The target was the LytTr DNA-binding domain-containing protein from Mucilaginibacter, possibly a single domain of it.

Target sequence: MKQLLNFGTDFSLGAEPDNKKIRLVIYKKDLELVCRKTTLMEIKRFLDSTEEKLFKGRLQLLKDHDHILIKAKNEVAGITTRQALYNYLASVS

Starting antibody Fv, numbered sequentially along each chain: VH: EVQLLESGGGLVQPGGSLRLSCAASGFTFSSYTMNWVRQAPGKGLEWVSSIFRSEDLKYYADSLKGRFTISRDNSKNTLYLQMNSLRAEDTAVYYCAREKDTAFDIWGQGTLVTVSS VL: QSVLTQPPSASGTPGQRVTISCTGTSSNSNLNNPVSWYQQLPGTAPKLLIYGNKRANSGVPNRFSGSKSGTSASLAISGLRSEDFADYYCGTYADNVNHYVFGGGTRLEIK

Folding the sequences together gives this model.
């Protein structure tokens, strides 16, 4: 079974190693909806900074204290914790 | 002074309904994720539901099977729990809790719900 | 289904040190999120004692500390006092579902 971060909704987050980068994928009902390439370093920098939003495109991460709201095509896919997101991404890279 | 005060508990028959309220004061209520936690007599703590400030996202323990609805009214600084189709196993003290940094840092004193014939 | 296991009881004598464990026990249960510890004195609501490896606030005595290693977390209480008689619960967010979970609780007795 593919290792996914489930939000308790129709949405889940997957991550695929891509050389030294990570391909983030939001699934809706097990179908790929959007994706975005990034790095663990870019995520760590965002989490440690005062910036409220990461990424401008169809997949966005928004801070809510220690929670991260994940949006796909302006829909809320779900919310997770900072630590869970970082640990998940580290485990697949 | 930060306070949470639950109300609306009482005795109800199986299959009945109750609405719990939690009045918040001393902090900016709309800025926090809020939770319900229950404790059956002589038992441990059980998380029931969360409502996040962001987009009013709501999550529930699987054991509730869609019988409970969490909501909030930020203009009244009040958190709610609508409980339907109540069962004997729902008998518990229900606590309202504020969430900060993924921990429940402020708790109310609880309100007792008893489901019995 | 609890995913966090605690011993149901623990004991110590005044001045001694005790630890209370909290272990992940289901196939999807890891302790990737910060673990919090809650104290519940008899007849009262729970209070946050520890989150992660930090005391919740300066009102929590320094003799309380938390740690985590792998799938297990521990609350340590040194210099035990009679007022430490309480139930202690660990809690954390489940890793792959946005649900909060508590351990079963540990009753600490001071003998």
């Amino acid at each position: 079974m593919k290792q996914l971060l489930n939000f308790g909704t129709d949405f889940s987050l997957g991550a695929e190693p891509d050389n030294k980068k990570i391909r983030l994928v939001i699934y809706k009902k097990d179908l790929e909806l959007v994706c975005r390439k990034t790095t663990l370093m870019e995520i760590k920098r965002f989490l440690d900074s005062t910036e409220e939003k990461l990424f401008k495109g169809r997949l966005q991460l928004l801070k809510d204290h220690d929670h991260i709201l994940i949006k796909a095509k302006n829909e809320v896919a779900g919310i997770t914790t900072r630590q869970a997101l970082y640990n998940y991404l580290a485990s697949v890279s | 002074e930060v306070q949470l005060l639950e109300s609306g508990g009482g005795l109800v028959q199986p299959g009945g309904s109750l609405r719990l309220s939690c009045a918040a004061s001393g902090f900016t209520f709309s800025s926090y994720t809020m939770n319900w936690v229950r404790q059956a007599p002589g038992k441990g703590l059980e998380w029931v539901s969360s409502i996040f400030r962001s987009e009013d996202l709501k999550y529930y323990a699987d054991s509730l099977k869609g019988r409970f609805t969490i909501s909030r009214d930020n203009s009244k600084n009040t958190l709610y729990l609508q409980m339907n189709s109540l069962r004997a196993e729902d008998t518990a003290v229900y606590y309202c809790a504020r969430e900060k940094d993924t921990a429940f840092d402020i708790w109310g004193q609880g309100t007792l719900v008893t489901v019995s014939s | 289904q609890s995913v966090l296991t605690q011993p149901p009881s623990a004991s110590g004598t005044p001045g001694q040190r005790v630890t209370i464990s909290c272990t992940g026990t289901s196939s999807n249960s890891n302790l990737n999120n910060p673990v919090s510890w809650y104290q519940q004195l008899p007849g009262t609501a729970p209070k946050l004692l520890i989150y992660g490896n930090k005391r919740a606030n300066s009102g929590v005595p320094n003799r309380f500390s938390g740690s985590k290693s792998g799938t297990s977390a521990s609350l340590a209480i040194s210099g035990l006092r009679s007022e430490d008689f309480a139930d202690y619960y660990c809690g954390t967010y489940a890793d792959n579902v946005n649900h909060y979970v508590f351990g079963g609780g540990t009753r600490l007795e001071i003998k």

None of these binders was made or assayed; all structures and effects on binding are predictions.

The first variant, VH p.Ser54Val with VL p.Asn32Asp/p.Asn98Gln, was predicted to strengthen binding greatly and became the template. In CDR-H2, Val54 packed against target Asp64, which serine had only grazed. In CDR-L3, Gln98 kept the hydrogen bond to the target's Ile79 backbone and, being longer, also reached Phe7 and Gly78. CDR-L1 position 32 lost its backbone hydrogen bond to target Asn87. Closer packing may explain the gain, though no change was isolated.

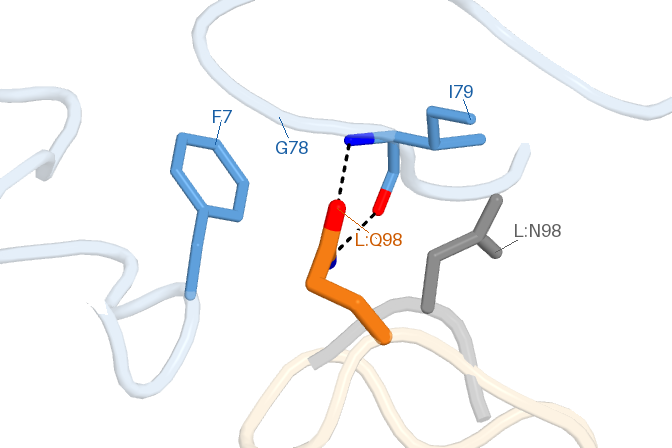
VL p.Asn98Gln with the old binder laid onto the new pose, showing the old side chain in gray, the new in orange, and target Phe7, Gly78 and Ile79 in blue. These views use one predicted model apiece and draw its polar contacts as dashes; only those that persist from model to model count as bonds in the text.

VL p.Asn96Ser was expected to hurt and was dropped. Both side chains merely brushed the target's Asn6–Gly8 loop, so local contacts did not explain the result.

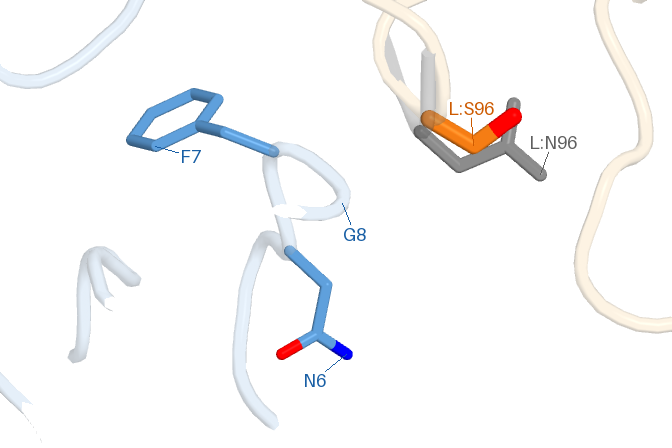
VL p.Asn96Ser beside target Asn6, Phe7 and Gly8.

Combining VH p.Thr33Asp/p.Phe52Leu with VL p.Tyr51Arg/p.Asp95Thr was predicted to be highly deleterious, and the template stayed. The complex could not be modelled reliably. In the template, VH Phe52 lay against target His67 and Ile79, and VL Asp95 hydrogen-bonded to target Thr80. Disturbing either could have mattered, as could placing VH Asp33 near the target's acidic Asp64.

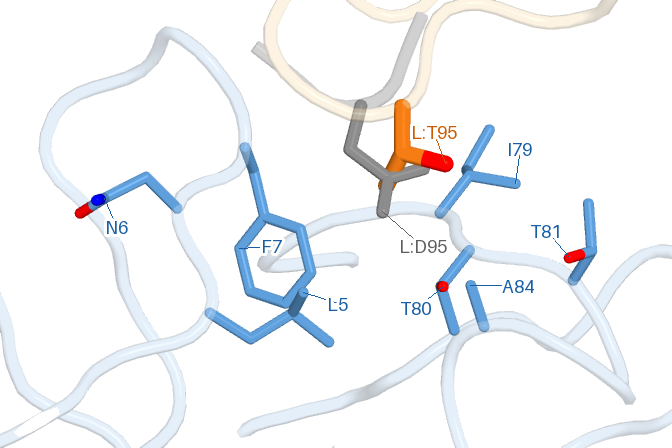
VL p.Asp95Thr with target Leu5, Asn6, Phe7, Ile79, Thr80, Thr81 and Ala84.

VL p.Asn33Ser, in CDR-L1, was predicted to be beneficial and was carried forward. Like asparagine, serine packed against target Thr81 and hydrogen-bonded to it. VL Tyr93 gained contact with target Thr80, while VL Pro34 left Thr81. The smaller side chain perhaps supplied the same bond with less crowding.

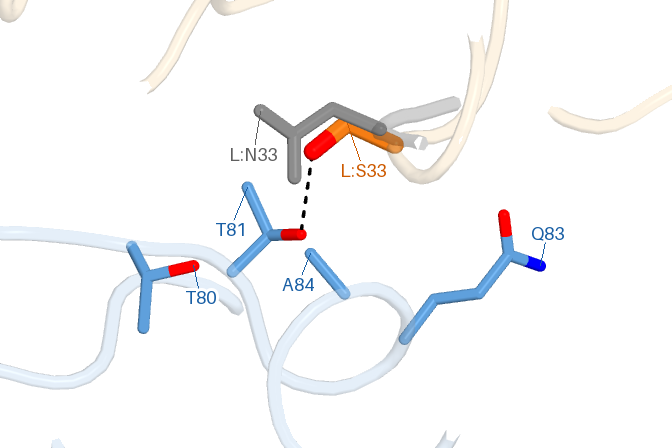
VL p.Asn33Ser among target Thr80, Thr81, Gln83 and Ala84.

For VH p.Ser31Gly/p.Leu57Tyr with VL p.Pro34Asn/p.Tyr93Phe, the prediction was much weaker binding, and none was kept. VH Gly31 preserved a backbone bond to target His65, and VH Tyr57 extended its packing to target Ile79. However, VL Phe93 lacked the hydroxyl to bond with the Ile79 backbone, and VL Asn34 gave up proline's contact with target Gln83. These losses, or a looser CDR-L1, may have outweighed the added packing.

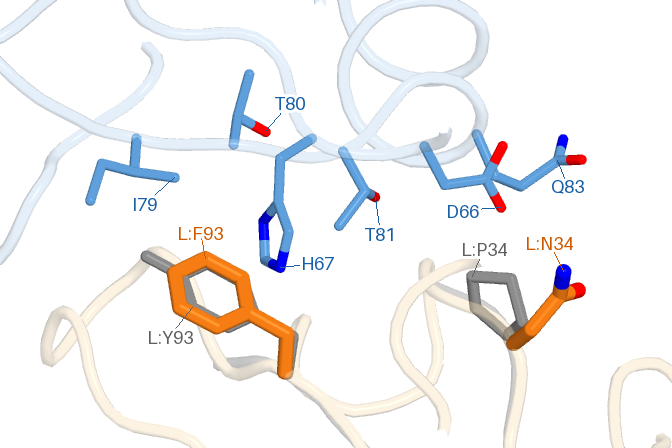
VL p.Pro34Asn/p.Tyr93Phe with target Asp66, His67, Ile79, Thr80, Thr81 and Gln83.

VL p.Ser33Val was predicted to be harmful, so serine remained. Valine, with no hydroxyl, lost the bond to target Thr81 and rested instead on Gln83 and Ala84 of the target helix. Nonpolar contact there was apparently a poor substitute.

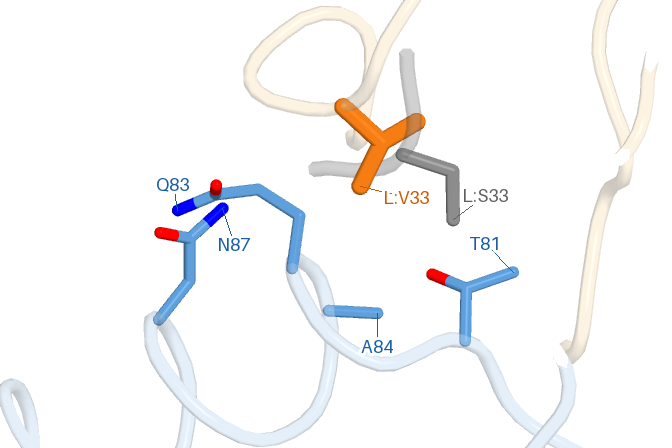
VL p.Ser33Val near target Thr81, Gln83, Ala84 and Asn87.

VL p.Tyr51Thr/p.Val97Asp/p.Gln98Met was expected to hurt severely and was set aside. No dependable binding geometry emerged. Framework VL Tyr51 and CDR-L3 Val97 had made little or no target contact, whereas VL Gln98 had bonded to the target's Ile79 backbone. Methionine lacks that polar amide, a plausible but unproven cause.

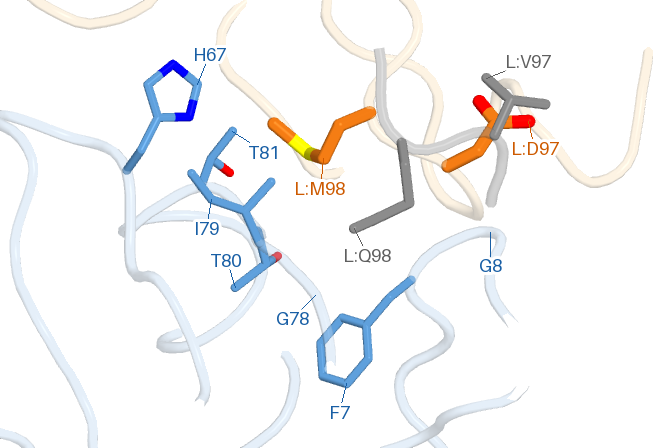
VL p.Val97Asp/p.Gln98Met with target Phe7, Gly8, His67 and Gly78 to Thr81.

VL p.Ser33Asp was predicted to weaken binding sharply and was not retained. Aspartate still packed on target Thr81 and bonded to it, although VL Tyr93 lost touch with target Thr80. The contacts hardly accounted for so large an effect; partly burying a negative charge next to VL Asp32 may have been costly.

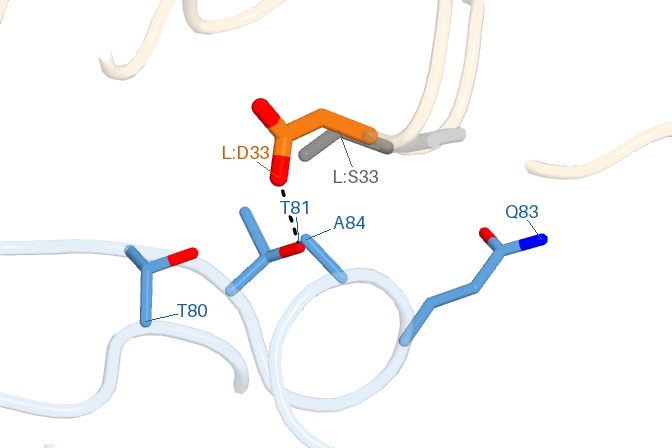
VL p.Ser33Asp facing target Thr80, Thr81, Gln83 and Ala84.

VH p.Glu99Val/p.Asp101Gly with VL p.Tyr93Trp/p.Asp95Val was expected to help, and this variant became the template. In CDR-H3, Asp101 had sat close to the like charge of target Asp66; glycine removed that repulsion and bonded to Asp66 backbone to backbone. VH Val99 gave up a hydrogen bond to target His67. VL Trp93 kept the bond to the target's Ile79 backbone, while VL Val95 traded a bond to target Thr80 for nonpolar packing that now included Phe7. Shedding acidic groups plausibly contributed, but the changes shared the credit.

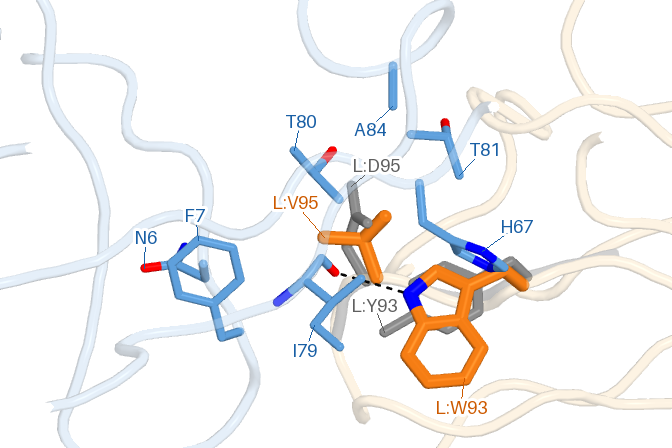
VL p.Tyr93Trp/p.Asp95Val with target Asn6, Phe7, His67, Ile79, Thr80, Thr81 and Ala84.

Weaker binding was predicted for VH p.Arg53Trp/p.Tyr59Arg with VL p.Ser33Ala, which was discarded. VH Arg53 had formed salt bridges with target Glu52 and Asp64 and a bond to the Lys63 backbone. Tryptophan covered the acidic residues without offering them a countercharge. VL Ala33 lost the bond to target Thr81, while VH Arg59 still packed on target Ile79. The missing polar interactions were the likely cost.

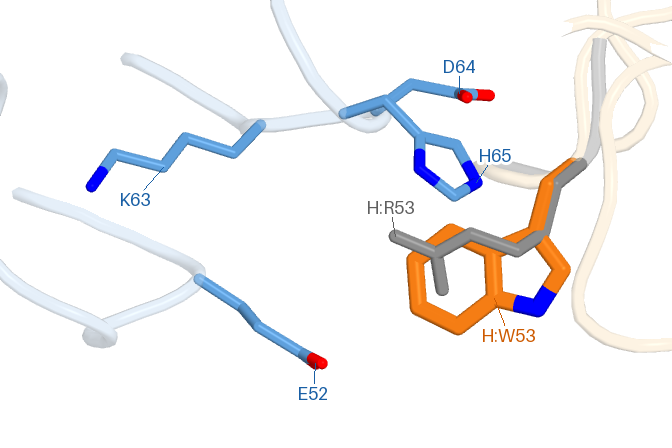
VH p.Arg53Trp against target Glu52, Lys63, Asp64 and His65.

VH p.Arg53Asn/p.Glu55Asp with VL p.Trp93Ser was predicted to be very harmful, leaving the template in place. VH Asn53 scarcely reached target Asp64, and the arginine's salt bridges vanished. VH Asp55 still paired with target Lys71 but no longer lay on Leu62 and Leu69. VL Ser93 bonded to target His67, yet lost the ring's packing on His67, Ile79 and Thr81. Together, the shorter side chains probably left the interface underfilled.

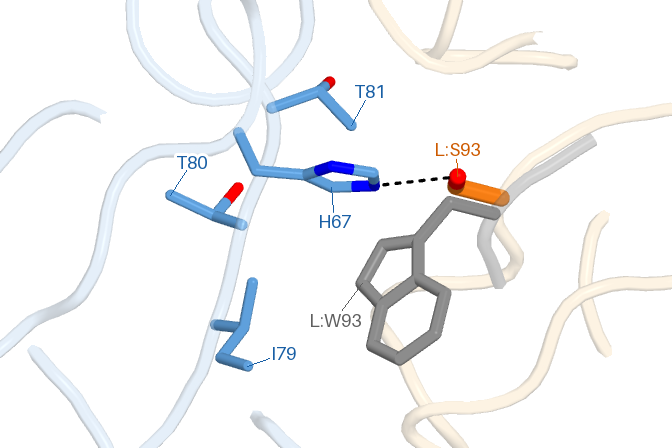
VL p.Trp93Ser over target His67, Ile79, Thr80 and Thr81.

VH p.Thr33Ser/p.Glu55Leu with VL p.Asn96Ser was predicted to be neutral and was not adopted. VH Ser33, in CDR-H1, kept threonine's bond to target Asp64, and VL Ser96 kept a backbone bond to target Gly8. VH Leu55 lost the salt bridge to target Lys71 and most of its packing, suggesting that these were dispensable here. The VL change, expected to hurt alone in an earlier template, was either tolerated or offset.

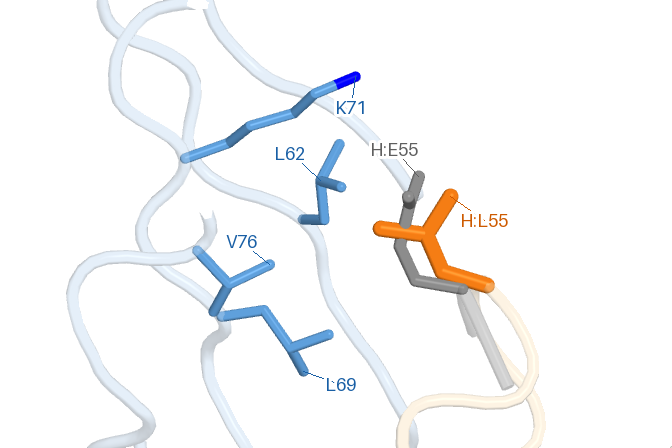
VH p.Glu55Leu near target Leu62, Leu69, Lys71 and Val76.

The reversion VL p.Ser33Asn was predicted to be deleterious, and serine again stayed. Asparagine held its contacts with target Thr81, but VL Asp32 lost a backbone bond to target Ala84, and framework VL Lys68 lost its bond to target Gln83. The extra bulk may have eased the light chain away from the helix.

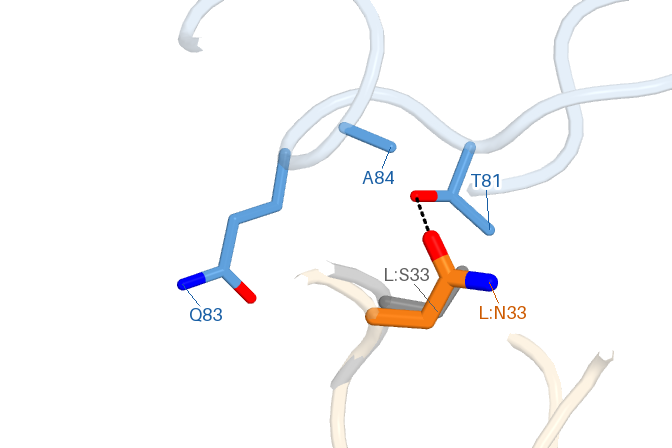
VL p.Ser33Asn beside target Thr81, Gln83 and Ala84.

Restoring starting residues through VH p.Val54Ser and VL p.Asp32Asn/p.Trp93Tyr was predicted to be harmless, with no gain to displace the template. VH Ser54 gave up packing but hydrogen-bonded to target Asp64, and VL Asn32 met target Ala84 as aspartate had. VL Tyr93 covered the same residues as tryptophan without the bond to target Ile79. VH Arg53 lost its links to target Glu52 and Lys63, while VL Tyr100 gained a bond to target His67, perhaps in compensation.

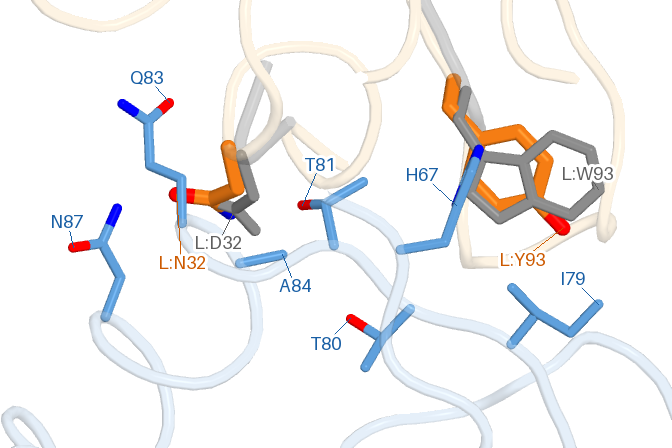
VL p.Asp32Asn/p.Trp93Tyr with target His67, Ile79, Thr80, Thr81, Gln83, Ala84 and Asn87.

VH p.Phe52Ser/p.Glu55Phe/p.Gly101Thr with VL p.Gln98Phe was expected to hurt badly and was rejected. Its placement on the target was too uncertain to assign contacts. It removed the VH Phe52 ring from target His67 and Ile79, took away the VL Gln98 amide, and added bulk where VH Gly101 had approached target Asp66. Any of these might have been responsible.

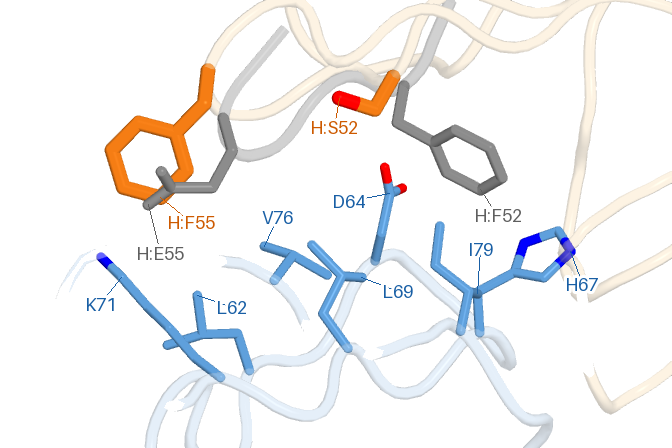
VH p.Phe52Ser/p.Glu55Phe laid onto the earlier design's pose, with target Leu62, Asp64, His67, Leu69, Lys71, Val76 and Ile79.

VH p.Thr33Gln/p.Thr102Lys with VL p.Pro34Ile/p.Tyr51His was predicted to weaken binding substantially, and the template stood. VH Gln33 bonded to target His67 instead of Asp64. VH Lys102 touched target Asp66 but lost threonine's packing on His67 and Thr81. VL Ile34 and His51 made no lasting contact, whereas proline had lain on target Thr81 and Gln83 and tyrosine had bonded to Asp66. The cost was probably spread across these losses.

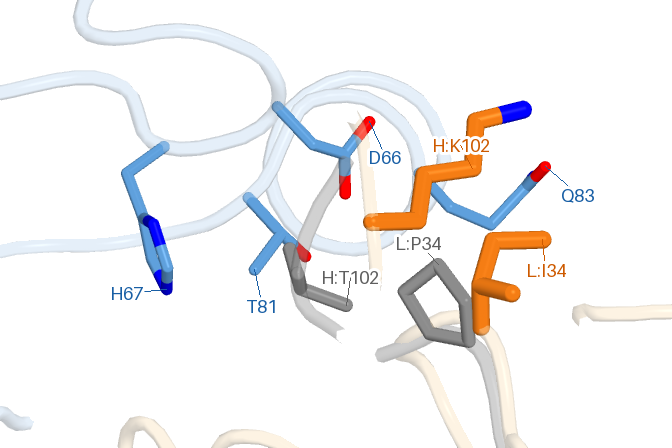
VH p.Thr102Lys and VL p.Pro34Ile with target Asp66, His67, Thr81 and Gln83.

The best design carried VH p.Ser54Val/p.Glu99Val/p.Asp101Gly and VL p.Asn32Asp/p.Asn33Ser/p.Tyr93Trp/p.Asp95Val/p.Asn98Gln. Its interface was modelled with confidence, and it was predicted to bind much more strongly than the starting Fv.

Final sequence: VH: EVQLLESGGGLVQPGGSLRLSCAASGFTFSSYTMNWVRQAPGKGLEWVSSIFRVEDLKYYADSLKGRFTISRDNSKNTLYLQMNSLRAEDTAVYYCARVKGTAFDIWGQGTLVTVSS VL: QSVLTQPPSASGTPGQRVTISCTGTSSNSNLDSPVSWYQQLPGTAPKLLIYGNKRANSGVPNRFSGSKSGTSASLAISGLRSEDFADYYCGTWAVNVQHYVFGGGTRLEIK

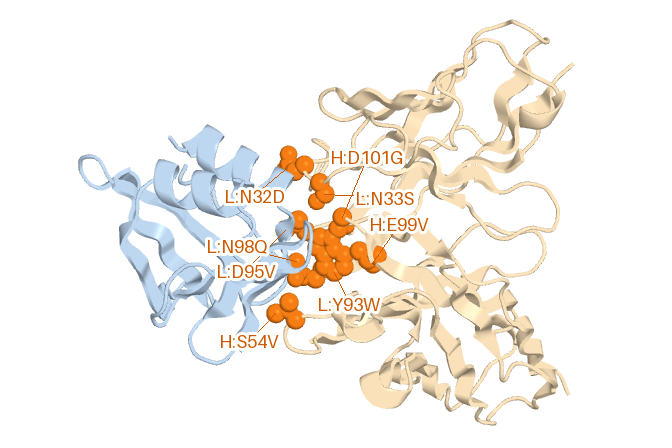
The whole final complex, with the target in pale blue, the binder in pale orange and side chains differing from the start as orange spheres.

The predictions favored aromatic cover for the target's His67 and Ile79, from VH Phe52 and a tryptophan or tyrosine at VL 93, with VL Gln98 bonding to the Ile79 backbone. Around them, they favored VH Arg53 against target Glu52 and Asp64, a small hydroxyl at VH 33, glycine at VH 101 beside target Asp66, and close packing from VH Thr102, VL Pro34 and VL Val95. These preferences came from combined changes and remained tentative. The clearest was at VL 33, where single changes favored serine, small, uncharged and able to bond to target Thr81, over asparagine, valine and especially aspartate. VH 54, VH 55 and VL 32 appeared more forgiving. The predictions argued against acidic side chains at VL 33 or facing target Asp66, against shrinking the central aromatic residues, and against trading the polar groups at VH 53, VL 33 or VL 98 for nonpolar ones.